Design review of a minibinder against peptide-methionine (R)-S-oxide reductase

The target was peptide-methionine (R)-S-oxide reductase from Digenea, possibly a single domain of it.

Target sequence: MNVLQLVKQMDTLSPRIQALLKESNCLRCKEDTNNDSPFSRDSLKARLSDLEFRVTQNKETEKPFSGKYVNEKSPGIYKCVVCSSKLFSSEAKFYCSCGWPAFNSPIECNSLILSIDLSSGEVRVEVSCKGCNAHLGHVFDDGPKPTGLRYCINSCALILDSDSSSSSGLNLPTA

Starting binder sequence: QILGYRRFALPGGELLYEVRTDERDLRVRVRRLSSGRYRLFIMNANSDVLFQMVVASERDYLRRVTN

Predicted complex (target, then binder):
């Protein structure tokens, strides 16, 4: 599919997805053009698990229902496993039968990069980390209110920074 | 149909393709990523970004602008 065919096919996407792509790609985003990974491939292989590396760097998808956050209910902030950028709030997390953790919105509109993905034989919208370009998953327009969006994200691309104040008994009452 | 293209080198090592078609003119900015993949910015004639995509190789982005 050449660039003219892609632009014409974009006109056939749902209005919600078209609006999302316009917001993510257009506005004041000269700083958004820094989407290279700041990490070498060798350093990532040294510190990421094989699955984490294959998903974030090679755009593979973890098996459905296998991820540690599919049924996760703890409050907190989901961060990029590669660069620790804040990506999703647990308050945006919802449960669906899709087999991956799902969110209705990012933590900030500038947390993600959205890209057209043709690898499956249909047009999908890839979600990647703004800070390091790690592959996270895809976004769909079949999500719940208020956004109508479903960010379907690989668990292994995320680390939950829980809001739990409980610690192993070493918490000091100082500021 | 794609009718032709012109290629320009940009400051910072990116490439710009101006793509003539039988319906509307397009621009494609090409950035090489540290992974060896390429990010494409698909733009209208005014350089407004319509969407982005990532491709694996030079051959792949040439297919978008020449075929």
């Amino acid at each position: 599919m050449n660039v003219l065919q892609l632009v014409k096919q974009m006109d056939t996407l749902s209005p919600r997805i078209q609006a999302l792509l316009k917001e993510s790609n257009c506005l004041r985003c000269k700083e958004d053009t820094n989407n290279d990974s700041p990490f070498s491939r060798d350093s990532l292989k040294a510190r990421l698990s094989d699955l984490e590396f294959r998903v974030t760097q090679n755009k593979e998808t973890e098996k459905p229902f296998s991820g540690k956050y599919v049924n996760e209910k703890s409050p907190g902030i989901y961060k990029c496993v590669v660069c620790s950028s804040k990506l999703f709030s647990s308050e945006a997390k919802f449960y669906c039968s899709c087999g991956w953790p799902a969110f209705n919105s990012p933590i900030e509109c500038n947390s993600l990069i959205l890209s057209i993905d043709l690898s499956s034989g249909e047009v999908r919208v890839e979600v990647s980390c703004k800070g390091c370009n790690a592959h996270l998953g895809h976004v769909f327009d079949d999500g719940p209110k208020p956004t109508g969006l479903r960010y379907c994200i690989n668990s292994c691309a995320l680390i939950l920074d829980s809001d739990s104040s409980s610690s192993s008994g070493l918490n000091l009452p100082t500021a | 149909q794609i009718l032709g293209y012109r290629r320009f080198a940009l400051p910072g090592g990116e490439l710009l393709y101006e793509v003539r078609t039988d319906e509307r003119d397009l621009r494609v900015r090409v950035r090489r990523l540290s992974s060896g993949r390429y990010r494409l910015f698909i733009m209208n004639a005014n350089s407004d970004v319509l969407f982005q995509m990532v491709v694996a190789s030079e051959r792949d982005y040439l297919r978008r602008v020449t075929n």

All structures and binding effects here were predicted by computation, and none was measured.

The first design made the binder changes Leu26Tyr and Arg37Tyr. Leu26 had packed against the target's Val3, Leu4 and Val7, while Arg37 lay near the target's like-charged Lys59. Predicted affinity fell sharply. The binder adopted a different pose, with Tyr26 hydrogen bonding to the target's Asp11 and Gln18 and Tyr37 finding no lasting partner. The hydroxyl at 26 may have favored polar partners over the hydrophobic patch.

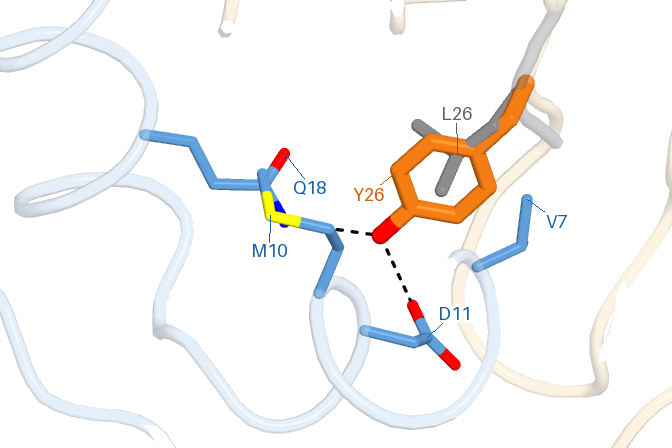
Leu26Tyr near target Val7, Asp11 and Gln18, with the old binder superposed, the old side chain gray, the new one orange and target residues blue. These views use one predicted model apiece and draw its polar contacts as dashes; only those that persist from model to model count as bonds in the text.

Phe41Ile and Leu50Met replaced binder residues that grazed the target's Asn35 and rested on its Val7, respectively. Predicted binding was essentially unchanged, and the starting binder remained the template. Met50 still covered Val7, while Ile41 made no consistent contact, suggesting some tolerance for hydrophobic substitutions at both positions.

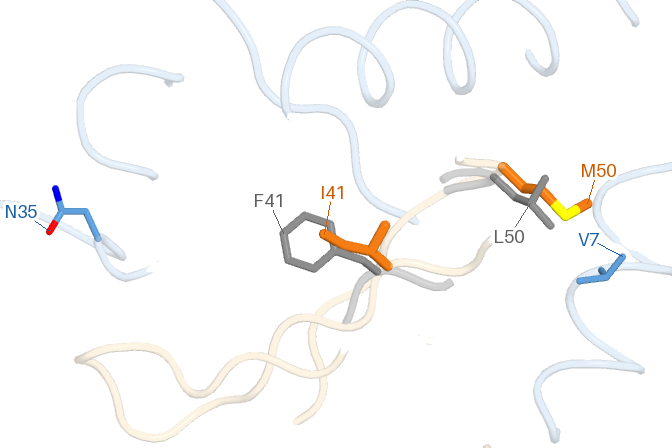
Leu50Met and Phe41Ile with target Val7 and Asn35.

Next came Thr21Ile and Arg64Gly. Thr21 had touched the target's Leu4, and Arg64 had hydrogen bonded to the target backbone at Met1 and Val3. The design scored far below the template. Ile21 still met Leu4, but Gly64 only brushed the target's Asn2, and the binder's Glu23 and Leu26 lost their packing on Leu4. Glycine may have loosened the binder helix that held the target's N-terminus.

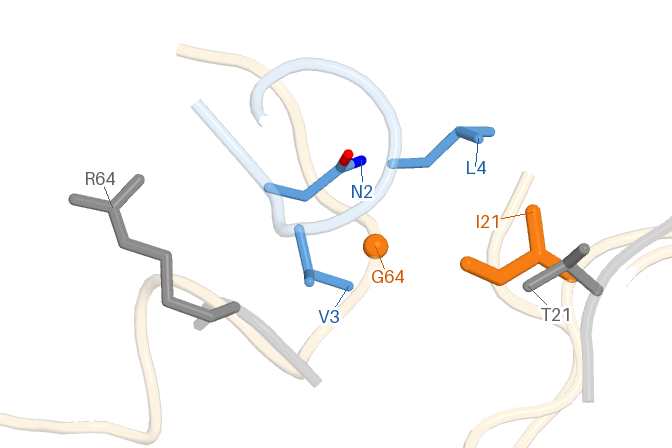
Arg64Gly and Thr21Ile with target Asn2, Val3 and Leu4, the old binder superposed.

Arg29Phe altered a binder residue with no regular target contact, and Met53Phe one that sat against the target's Leu6 and Ile116. Together they were predicted to diminish binding greatly. Phe29 remained uninvolved. Phe53 also reached the target's Leu118, but the pose shifted and the binder's Arg39 lost its hydrogen bond to target Ser115. A rigid ring may have fitted less well than flexible methionine.

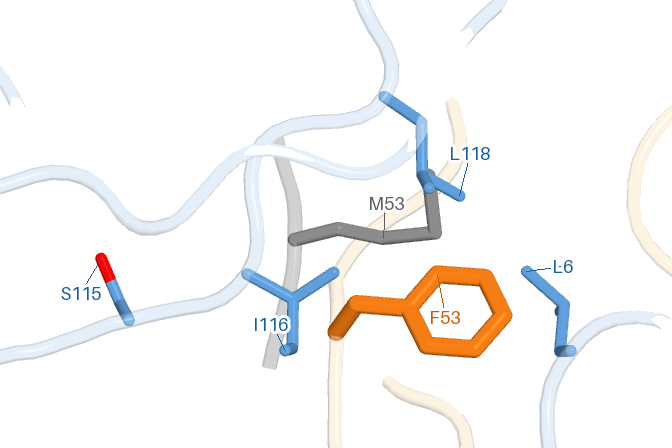
Met53Phe with target Leu6, Ile116 and Leu118.

Met53Tyr revisited that position, alongside Val54Trp, where valine had lightly touched the target's Lys59, Ser115 and Ile116. Predicted binding was reduced. Tyr53 lay on Ile116 and Leu118 but left Leu6, Trp54 only skimmed the target's Asn35 and Asn133, and the bond to Ser115 was again lost. The added bulk may have disturbed the seating of this binder strand.

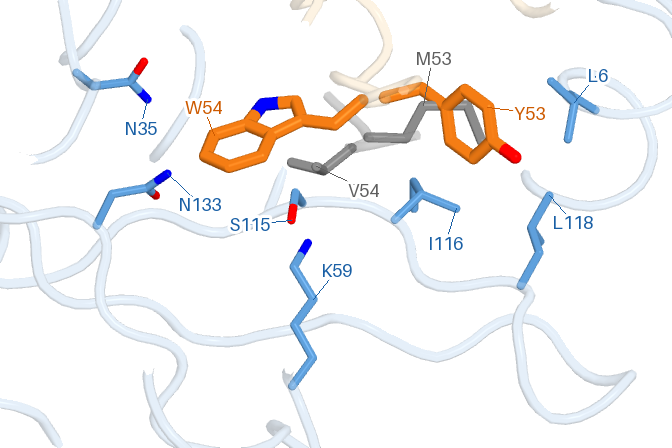
Met53Tyr and Val54Trp with target Leu6, Ile116, Leu118 and Asn133.

Another design combined Met53Leu, at the same contact with Leu6 and Ile116, and Arg32Gln, where arginine had grazed the target's Asp36. It scored far below the template. No reliable pose emerged, so contacts could not explain the loss. Methionine's unbranched shape may have mattered, although it was never replaced alone.

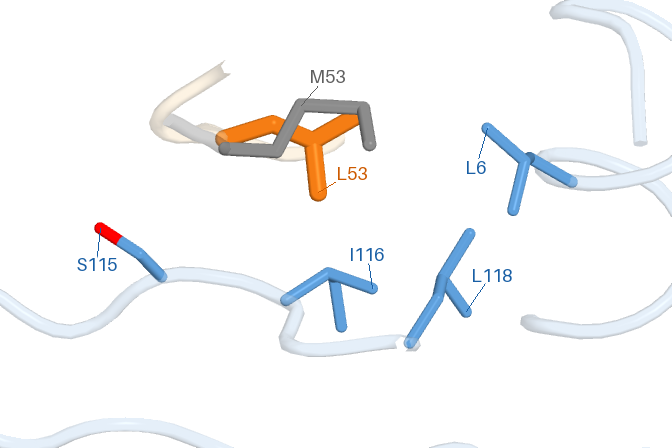
Met53Leu, superposed on the earlier pose, with target Leu6, Ile116 and Leu118.

Thr21Ser shortened a binder side chain resting on the target's Leu4, and Arg39His replaced one hydrogen bonded to the target's Ser115 and Asn133. Predicted affinity fell steeply. Ser21 kept its contact, but His39 lost both bonds and merely brushed the target's Arg28. Histidine was probably too short to do arginine's job.

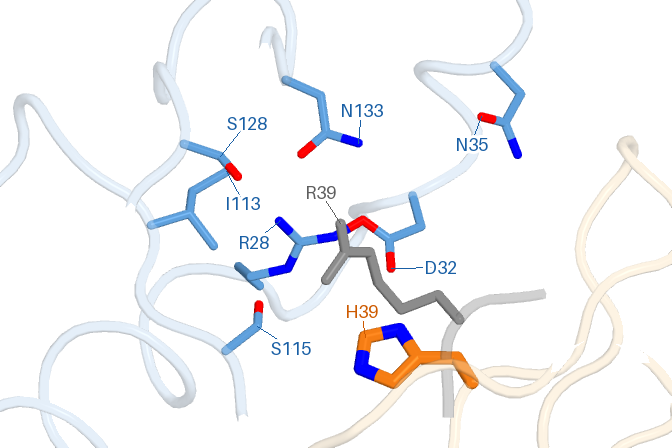
Arg39His with target Arg28, Ser115 and Asn133.

Val19Trp and Arg37Ile followed. Val19 had scarcely reached the target's Val3, and Arg37 lay near its Lys59. The pair was predicted to destabilize the complex. Trp19 spread over the target's Asn2, Val3 and Leu4, but the binder's Ile2 and Glu23 lost packing in that region, and Ile37 only grazed target Asn133. The large ring seemed to displace existing contacts as it made its own.

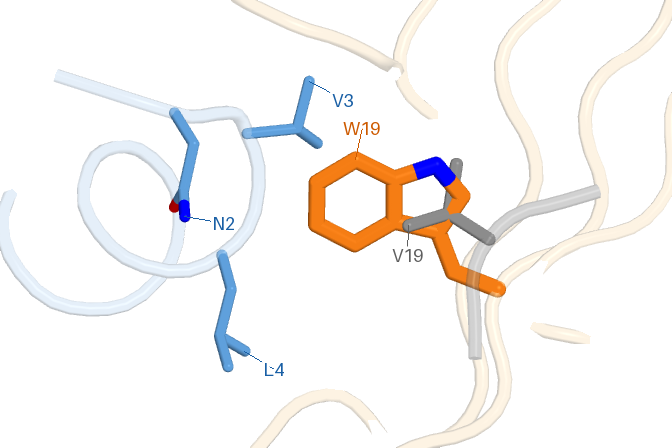
Val19Trp with target Asn2, Val3 and Leu4.

Ile42Leu changed a binder residue touching the target's Val3, and Phe51Leu one nestled among the target's Leu6, Val7, Met10 and Ile116. Predicted binding was greatly reduced, and the binder could not be placed with confidence. Leucine may have been too small to span the site that Phe51 filled, though Ile42Leu could also have contributed.

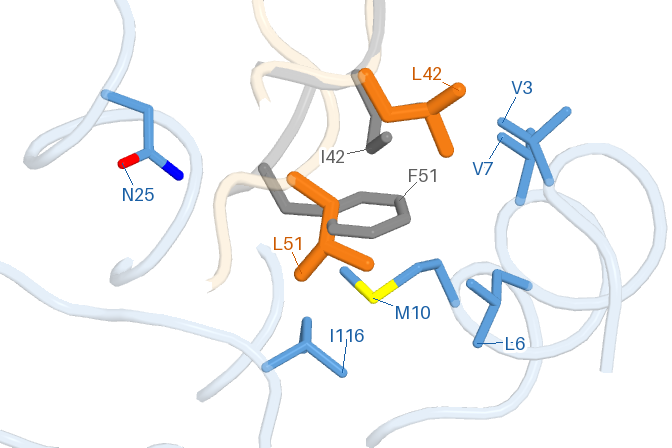
Phe51Leu and Ile42Leu, superposed on the earlier pose, with target Val3, Leu6, Val7, Met10 and Ile116.

Phe51Arg altered the same hydrophobic contact, together with Leu33Trp, where leucine had leaned on the target's Asp36. This design scored far below the template and also lacked a dependable pose. Burying a charge among nonpolar side chains was a plausible cause, but the effect of Trp33 could not be separated.

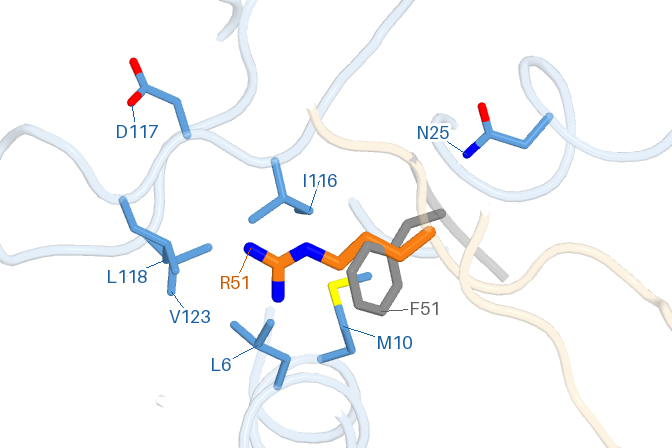
Phe51Arg, superposed on the earlier pose, with target Leu6, Met10 and Ile116.

Ser34Lys and Gln52Asn changed polar binder residues. Ser34 had hydrogen bonded to the target's Asp36 and Ser37, while Gln52 bonded to its Asn25 and paired backbones with its Ile116. Predicted affinity dropped sharply. With no trustworthy pose, the cause was uncertain. Asparagine may have suited the strand poorly, or lysine may have crowded the loop.

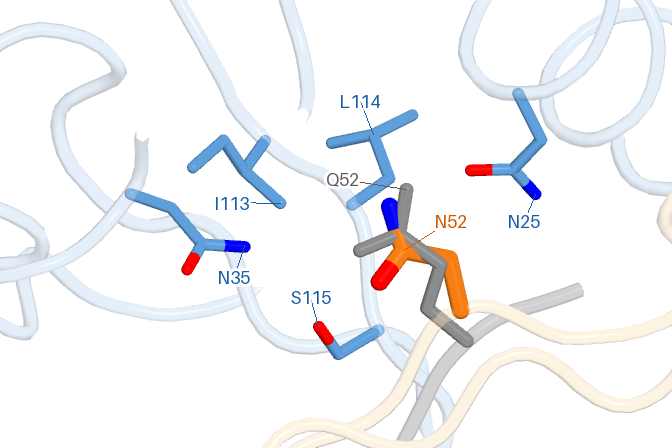
Gln52Asn, superposed on the earlier pose, with target Asn25, Leu114 and Ser115.

The next design carried Val54Leu and Arg64Leu. Val54 had sat loosely by the target's Lys59, Ser115 and Ile116, and Arg64 had bonded to the backbone of its Met1 and Val3. The changes were predicted to boost binding, and this design became the template. Leu54 made a backbone hydrogen bond to Lys59. Leu64 gave up Met1 but kept the bond to Val3, and probably suited these nonpolar surroundings better than arginine.

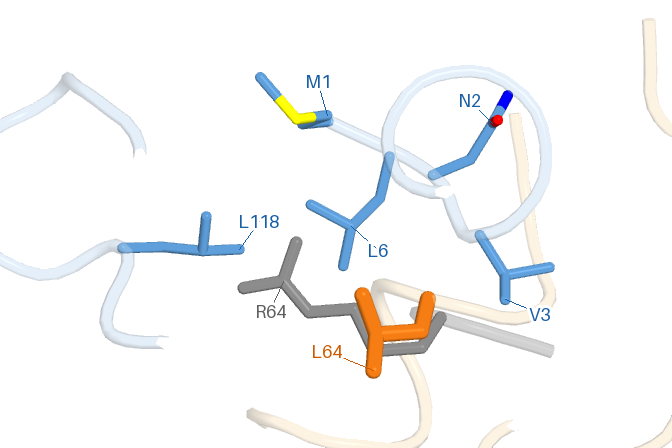
Arg64Leu with target Met1, Val3, Leu6 and Leu118.

On the new template, Leu26Trp and Phe41Tyr changed binder residues that lay against the target's Val3, Leu4 and Val7 and against its Arg28, respectively. Predicted binding was reduced. Tyr41 added a hydrogen bond to Arg28, but Trp26 missed Leu4, and the binder's Glu23, Arg24 and Ile42 lost packing nearby. Tryptophan may have been too large for the patch.

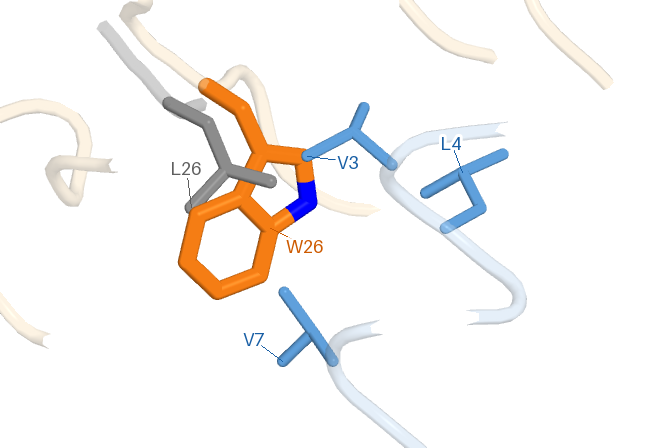
Leu26Trp with target Val3, Leu4 and Val7.

Leu64Arg restored the original residue where leucine had bonded through its backbone to the target's Val3, and Thr66Ser changed a residue skimming the target's Asn2. The design scored far below the template. The pose moved, leaving Arg64 without a stable partner and Ser66 brushing the target's Trp100. This fitted a preference for leucine at 64, though arginine had held its place in the starting binder and Thr66Ser may have shared responsibility.

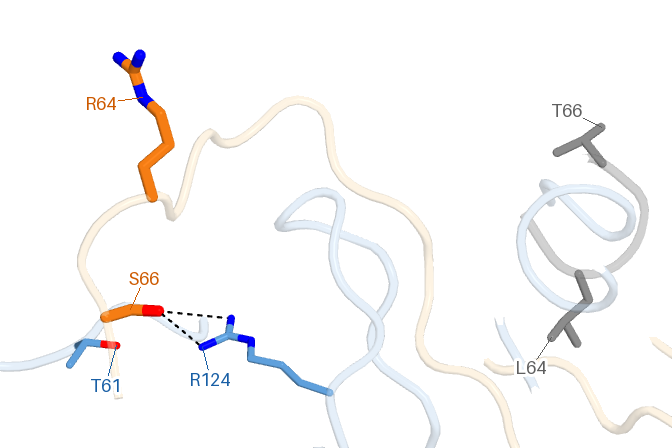
Leu64Arg and Thr66Ser with target Thr61 and Arg124, the old binder superposed.

Ser34Lys was then paired with Arg37Thr. In this template Ser34 only grazed the target's Glu31, and Arg37 its Gln57, Cys132 and Asn133. The changes were predicted to destabilize the complex severely. Lys34 found no regular partner, Thr37 just reached the target's Asn34, and the pose shifted, breaking the bonds from binder Arg39 to target Ser115 and Asn133. The original residues may have helped position that strand despite their light contacts.

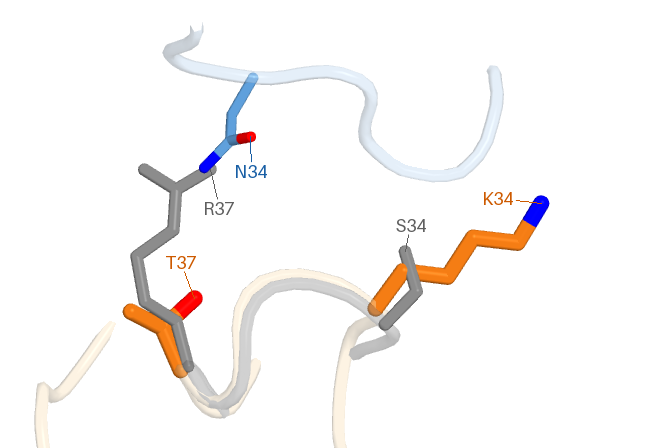
Ser34Lys and Arg37Thr with target Asn34, the old binder superposed.

Leu26Phe changed the binder residue covering the target's Val3, Leu4 and Val7, while Leu54Val reverted the one whose backbone bonded to target Lys59. Predicted affinity rose, and both changes were kept. Phe26 covered the same patch, Val54 resumed its light contacts, and the binder's Leu33 and Ser34 regained target Asp36. Phenylalanine plausibly filled the space better than leucine, without tyrosine's hydroxyl or tryptophan's bulk.

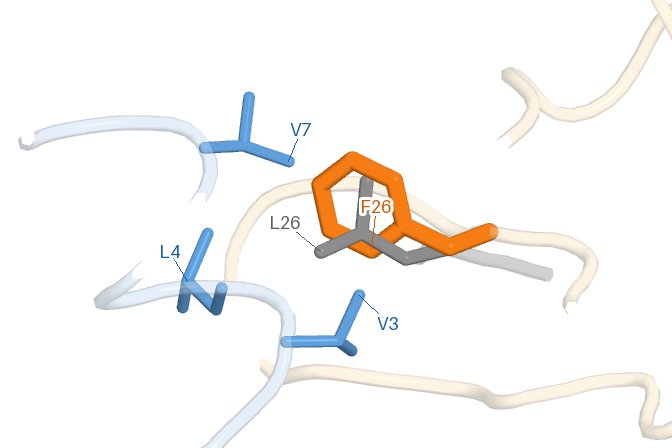
Leu26Phe with target Val3, Leu4 and Val7.

That design was the best overall. It differed from the start only by Leu26Phe and Arg64Leu, scored far above it and had a confidently modelled interface, in which Leu64 also packed against the target's Asn2 and Val3.

Final binder sequence: QILGYRRFALPGGELLYEVRTDERDFRVRVRRLSSGRYRLFIMNANSDVLFQMVVASERDYLRLVTN

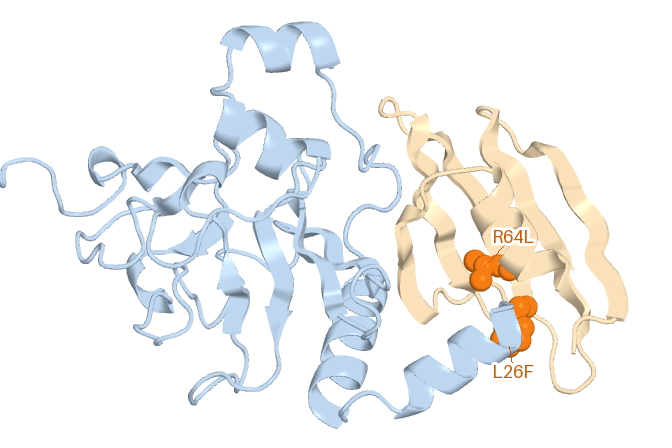
The final complex, with the target pale blue, the binder pale orange and side chains differing from the start as orange spheres.

The predictions favored nonpolar coverage of the target's N-terminal helix and neighboring strand. That meant binder Phe26 over target Val3, Leu4 and Val7, Phe51 among Leu6, Val7, Met10 and Ile116, Met53 against Leu6, Ile116 and Leu118, and Leu64 beside Val3. Leucine or methionine served at 50. Around this core, the favored binder kept salt bridges from Glu23 and Arg24 to target Lys8 and Asp11, the long Arg39 reaching Ser115 and Asn133, the small Ser34 at Asp36, and Gln52 pairing backbones with Ile116.

The predictions disfavored designs with tyrosine or tryptophan at 26, tryptophan at 19 or 54, lysine at 34, glycine at 64, or the tested replacements at 39, 51, 52 and 53. Every design that replaced Arg37 also scored lower, despite its proximity to target Lys59. Because changes came in pairs, each of these single-position preferences remained an inference.